Engineer: The target is the translation initiation factor IF-2 N-terminal domain-containing protein from Burkholderiaceae.

Target sequence: MKNPTVKHFASELDMSPQVLLDLLKSARVVKQSFEDRVSDADKVRLHAYLLSKHTSTKAVSTRKLTPERPCQHKLPLSFP

Starting minibinder: SLFMRALIMEGAENVRKAGDPHTATIRNAIRFQKGVKNMSPREKLEIRSMVERFLRGESDPPVRDLHIIQINILDELLN

Structure prediction before any mutation:
Amino acid sequence: MKNPTVKHFASELDMSPQVLLDLLKSARVVKQSFEDRVSDADKVRLHAYLLSKHTSTKAVSTRKLTPERPCQHKLPLSFP
Amino acid sequence: SLFMRALIMEGAENVRKAGDPHTATIRNAIRFQKGVKNMSPREKLEIRSMVERFLRGESDPPVRDLHIIQINILDELLN
């Protein structure tokens, strides 16, 4: 099974289930209980939120480093 | 600095072994965020250099074992 419960997922992330549930809620993934499952789509949203949250925490707009270097290769992983 | 390098290498191996790469990626993001928060400026320069060497395609021993997923995380956190 590829969809762990919130409880199991929190264990894998080394955090309490309540902390993970709150974190998911912040990422706009609402779970009703620790026994709810976390889908791949939920994990993708959480990952995007974590990276966005870190950038926002800097509080200063990063330089707009639109690097001249293209993100070459067919599959840049920075989508969605 | 040895701690952060070890964390990065362990993270790369976990991504390769993972039956669920999404979980491994999220775990790495959380662990790297904590590690970056405690890094000295010297350590940050060392890790940025390692990331840049990976992006240039260099293959010295610590760089060749990295994974693109964790490089994207580190690039985001260090910029």
């Amino acid at each position: 099974m590829k969809n762990p419960t919130v409880k199991h997922f929190a264990s894998e992330l080394d955090m309490s289930p309540q902390v993970l549930l709150d974190l998911l809620k912040s990422a706009r993934v609402v779970k009703q209980s620790f026994e709810d499952r976390v889908s791949d789509a939920d994990k993708v949203r959480l990952h995007a939120y974590l990276l966005s949250k870190h950038t926002s925490t800097k509080a200063v707009s990063t330089r707009k480093l639109t690097p001249e270097r293209p993100c070459q290769h067919k599959l840049p992983l920075s989508f969605p | 600095s040895l701690f952060m390098r070890a964390l990065i290498m362990e993270g790369a191996e976990n991504v390769r072994k993972a039956g669920d790469p999404h979980t491994a990626t999220i775990r790495n993001a959380i662990r790297f965020q904590k590690g970056v928060k405690n890094m000295s400026p010297r350590e940050k320069l060392e890790i940025r250099s390692m990331v840049e060497r990976f992006l240039r395609g260099e293959s010295d021993p610590p760089v060749r074992d990295l994974h693109i997923i964790q490089i994207n995380i580190l690039d985001e956190l260090l910029n």

Analyst: Structures and outcomes are computed, not measured, with each binding difference reflecting how a structure prediction model rates that variant's interface.

Engineer: With the starting design as the reference, what do I30Y and I68W do? Binder I30, on helix 2, rests against target L13 and L50, while I68, on helix 4, has no consistent contact.

Analyst: They are predicted to weaken binding, and the variant cannot be placed reliably on the target. Either large ring might crowd its surroundings, but their effects can't be separated.

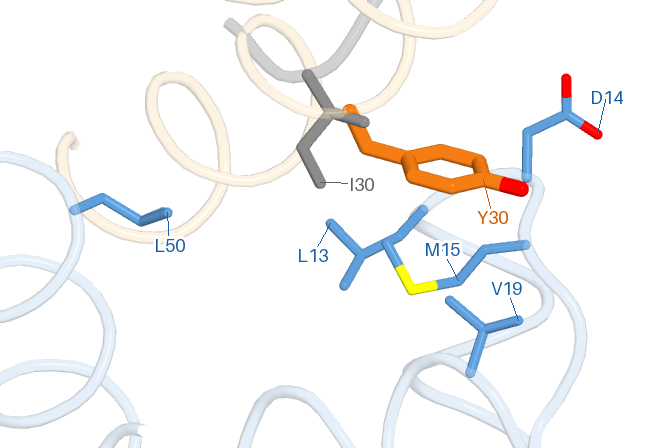
Binder I30Y near target L13, M15 and L50, with the old side chain gray, the new orange and target residues blue. Dashes in these pictures mark polar contacts in a single prediction; the description keeps to bonds found in a majority of the models.

Engineer: What about I26L with Q33S, both on helix 2? I26 nestles among target L13, K43, L46 and H47, and Q33 grazes target L50 and H54.

Analyst: This variant ranks lower than the reference, and its docking is uncertain. Leucine is similarly hydrophobic but branches farther from the backbone, so shape may matter at position 26.

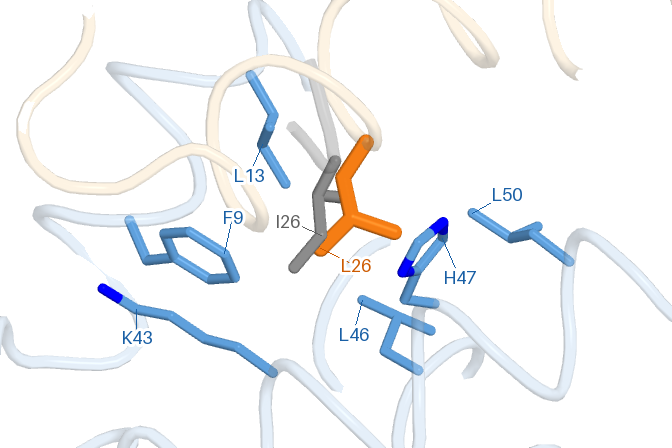
Binder I26L among target L13, K43, L46 and H47.

Engineer: Suppose that same I26 becomes valine, alongside A29G? Binder A29, a turn along the helix, only brushes target H47.

Analyst: Affinity is expected to fall. No dependable pose emerges, but valine plausibly fills less of the hydrophobic patch, and glycine may loosen the helix.

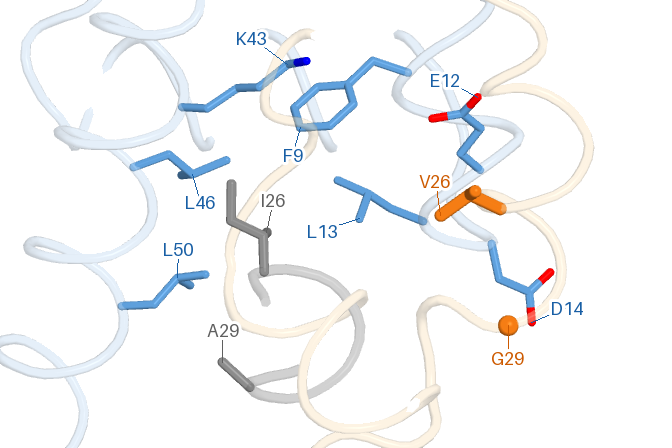
Binder I26V and A29G near target L13, K43 and L46.

Engineer: And R27E with I30V? On helix 2, R27 hydrogen-bonds to the target's E12 backbone and leans on its L13, while I30 meets target L13 and L50.

Analyst: The pair ranks lower, with the new contacts unresolved. Glutamate could be repelled by target E12, and valine may reach the leucines less well.

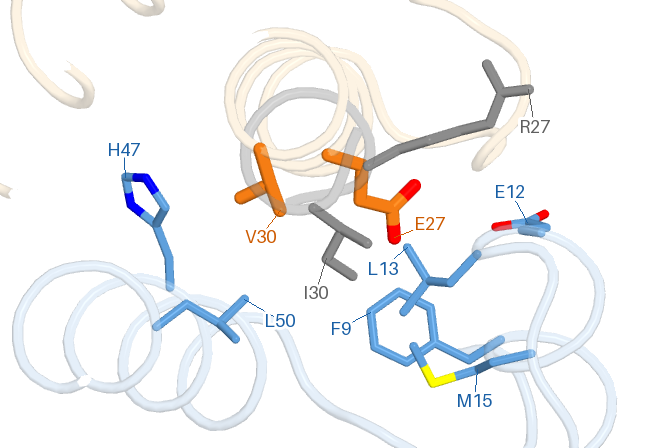
Binder R27E and I30V beside target E12, L13 and L50.

Engineer: How does I26L fare with R27Y? Both original residues touch target L13.

Analyst: Predicted binding weakens sharply, and no clear arrangement emerges. Tyrosine may be a poor substitute for arginine's flexible reach to the target backbone, compounding any misfit at position 26.

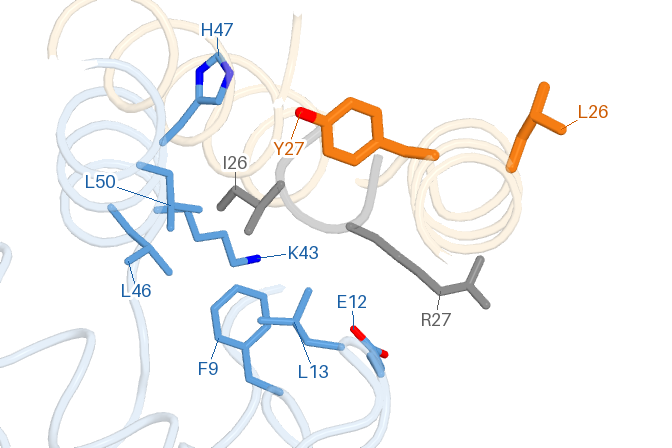
Binder I26L and R27Y near target E12, L13 and L46.

Engineer: What happens with G11A and N14Q on binder helix 1? Neither original residue is in steady contact with the target.

Analyst: That variant ranks far lower and has no trustworthy pose. The contacts don't explain the drop.

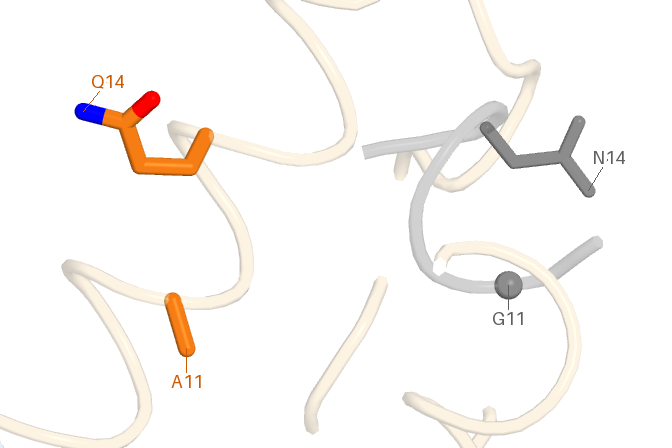
Binder G11A and N14Q, with no target residue close enough to draw.

Engineer: Take D20P with I26V. Binder D20, in a loop, forms a salt bridge with target K43 but lies near the like-charged target D40. I26 also touches that lysine.

Analyst: These changes are expected to reduce affinity, and the binder's placement is unclear. Losing the salt bridge and shrinking residue 26 may outweigh any relief from repulsion.

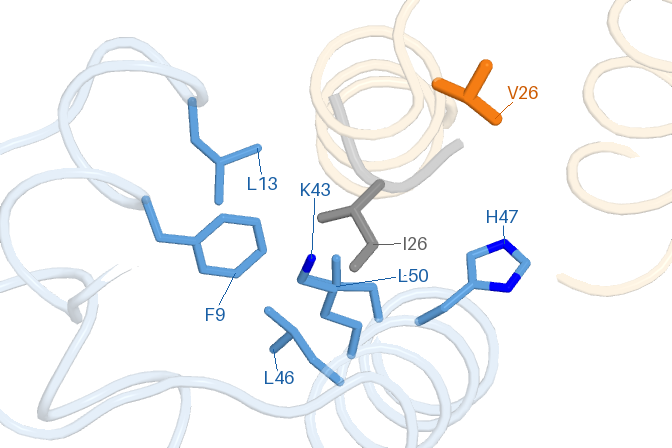
Binder I26V beside target L13, K43 and L46.

Engineer: What of A29N on helix 2 and I73S on helix 4? Both original residues lightly touch target H47.

Analyst: Binding is predicted to be much weaker, with no reliable geometry. Such faint contacts hardly account for that; the polar replacements might disturb the binder's own packing.

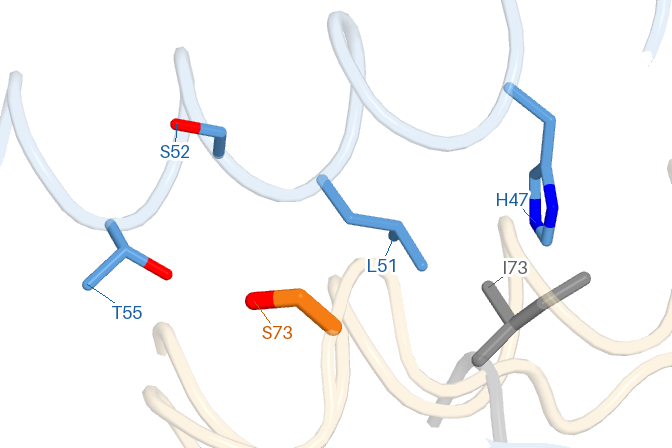
Binder I73S near target H47 and L51.

Engineer: How about R27Y with L55F? R27 contacts target E12 and L13, whereas L55, on binder helix 3, has no regular target partner.

Analyst: It ranks far below the reference, and the pose is uncertain. Both variants containing R27Y fall steeply, which casts suspicion on tyrosine, though neither isolates it.

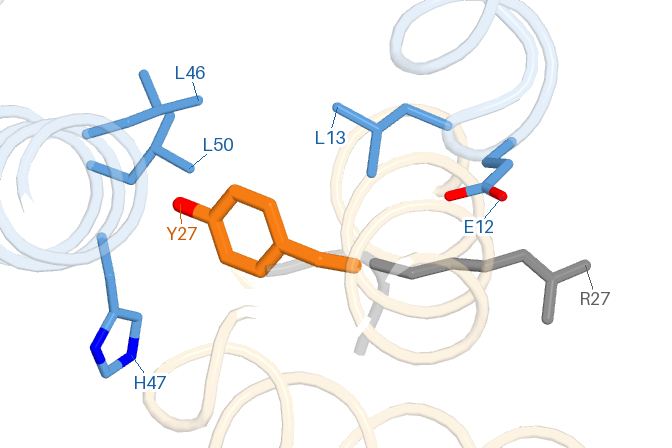
Binder R27Y beside target E12 and L13.

Engineer: And I26F with L77I? I26 sits against target L13, K43, L46 and H47. L77, on helix 4, touches target H54 and hydrogen-bonds to it through its own backbone.

Analyst: Expected affinity drops, so the starting design remains the reference. The new contacts can't be trusted, but phenylalanine, like leucine and valine, may match this site less well than isoleucine. L77I could also contribute.

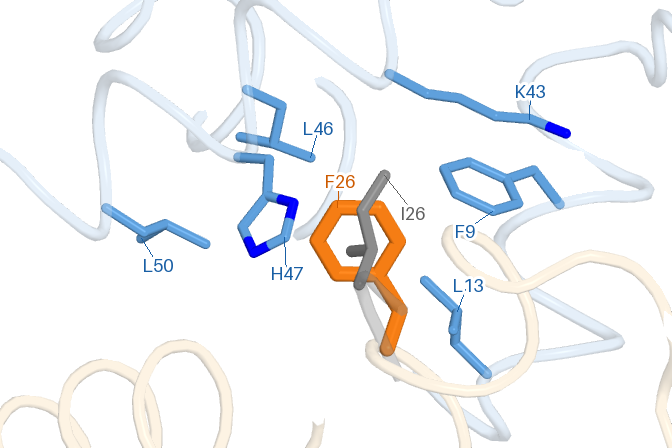
Binder I26F among target L13, K43, L46 and H47.

Engineer: What do I30A and Q33I give? I30 lies against target L13 and L50, and Q33 skims target L50 and H54.

Analyst: They are predicted to strengthen binding greatly, and this variant becomes the reference. A30 just grazes target L13 and M15, and I33 has no steady contact, but the binder shifts. Its H22 leaves target D40 for target V44 and H47, hydrogen-bonding to the latter. Binder T23 loses its packing with target E12, and I26 with target H47. The gain may come from this reseating, and neither change alone can be credited.

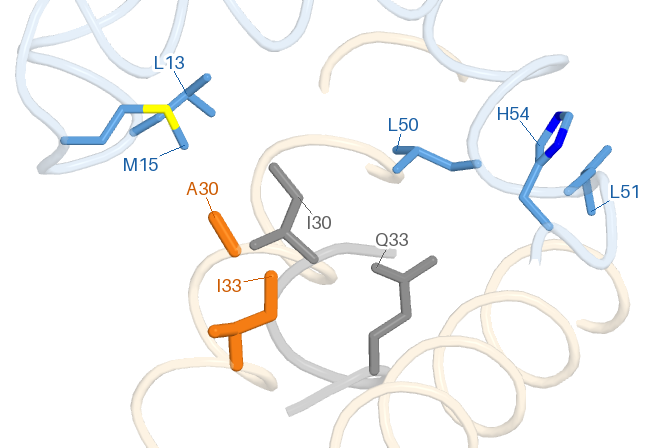
Binder I30A and Q33I near target L13, M15, L50 and H54.

Engineer: From there, what about I26L with I68V? I26 now contacts target F9, L13, K43 and L46, and I68 meets target L51.

Analyst: The variant ranks far lower and lacks a convincing pose. Leucine again may be the wrong shape, while the shorter valine could lose touch with target L51.

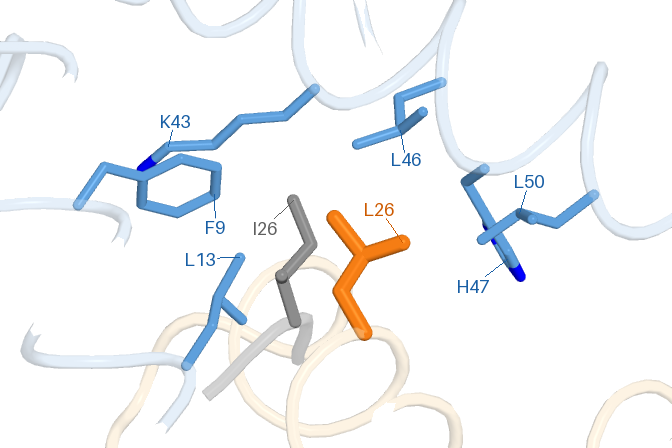
Binder I26L amid target F9, L13, K43 and L46.

Engineer: And A30M with G35V, both on helix 2? A30 brushes target L13 and M15, while G35 has no consistent contact.

Analyst: This pair is expected to enhance affinity substantially, and both changes join the reference. M30 settles against target M15, L23 and L50, suggesting that a long, flexible, nonpolar chain suits that patch. V35 makes no steady contact, though replacing glycine might stiffen the helix, so the credit can't be divided.

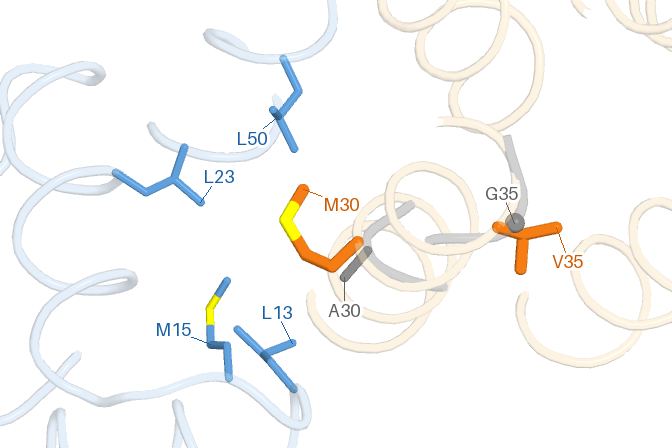
Binder A30M and G35V with target L13, M15, L23 and L50.

Engineer: What about R56W and N79Y? R56, on helix 3, has no stable target contact, and N79, at the binder's tail, grazes target H54.

Analyst: Together they rank lower. Neither aromatic residue engages the target steadily, and binder T23 loses its packing against target F9. The contacts don't show how that indirect loss arises.

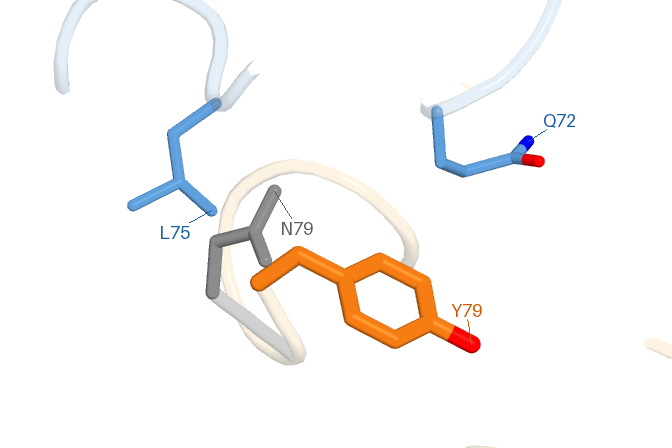
Binder N79Y with target Q72 and L75.

Engineer: How do M30F and L55M compare? M30 touches target M15, L23 and L50, and L55 has no lasting contact.

Analyst: Predicted binding weakens. F30 reaches the same target residues and M55 gains no steady partner, so the contacts alone don't explain it. A rigid ring may fit less comfortably than methionine, or L55M may alter the binder internally.

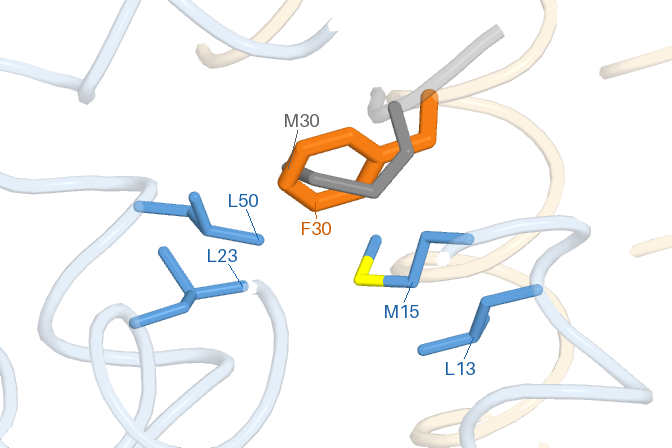
Binder M30F against target M15, L23 and L50.

Engineer: And H22N with R53D? H22, on helix 2, rests on target V44 and H47, while R53, on helix 3, has no steady target partner.

Analyst: They are expected to reduce affinity, so the reference stands. N22 hydrogen-bonds to target H47 but lacks histidine's packing, D53 finds no regular contact, and binder T23 slips off target F9. A hydrogen bond probably doesn't replace the ring's surface, although the charge reversal could matter too.

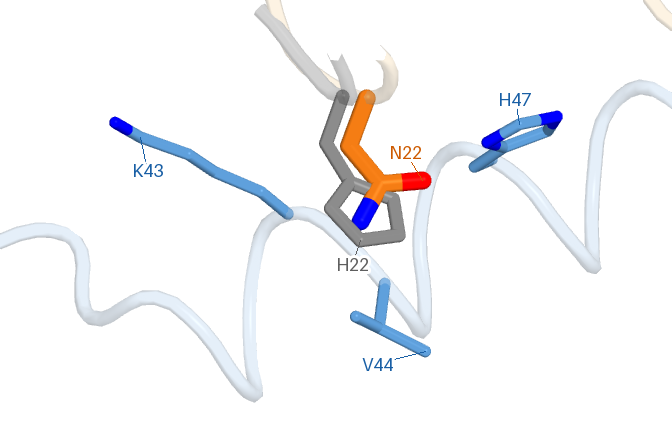
Binder H22N near target K43, V44 and H47.

Engineer: Which design is best overall?

Analyst: The one carrying I30M, Q33I and G35V relative to the start. It ranks far higher than the starting design, and its interface is confidently predicted.

Final sequence: SLFMRALIMEGAENVRKAGDPHTATIRNAMRFIKVVKNMSPREKLEIRSMVERFLRGESDPPVRDLHIIQINILDELLN

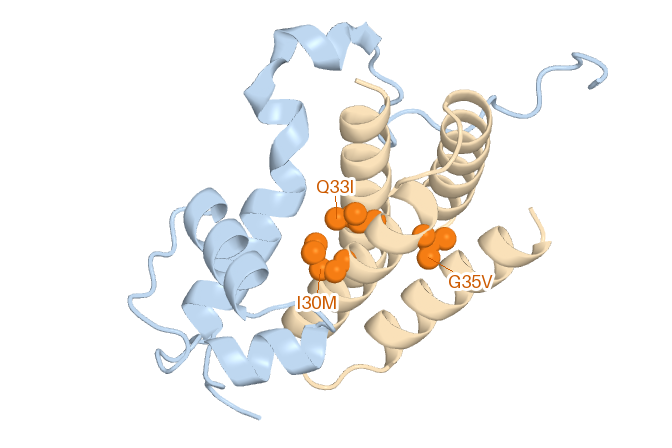
The final complex, with the target pale blue, the binder pale orange and side chains that differ from the start as orange spheres.

Engineer: What does this target want from a binder?

Analyst: The predictions favor well-shaped nonpolar side chains along binder helix 2: isoleucine at 26 against target L13, K43 and L46, and flexible methionine at 30 against target M15, L23 and L50. Histidine at 22 covers target V44 and H47. Nearby, binder T23, T25 and R27 rest on target F9, H47 and L13, respectively. Helix 4 extends the hydrophobic surface, with I68 on target L51 and I69 on target L50 and L51.

Polar contacts complete the modelled interface. Binder D20 and K34 form salt bridges with target K43 and D14, respectively. Hydrogen bonds link binder T23 to target K43, binder D65 to target H47, and binder N72 to the backbone of target L50 and L51.

Because every change comes paired, single-position advice is tentative. Still, the predictions favor avoiding leucine, valine or phenylalanine at 26, tyrosine or glutamate at 27, aromatic rings at 30 and asparagine at 22. They also favor caution at positions with little target contact, where changes can be costly too.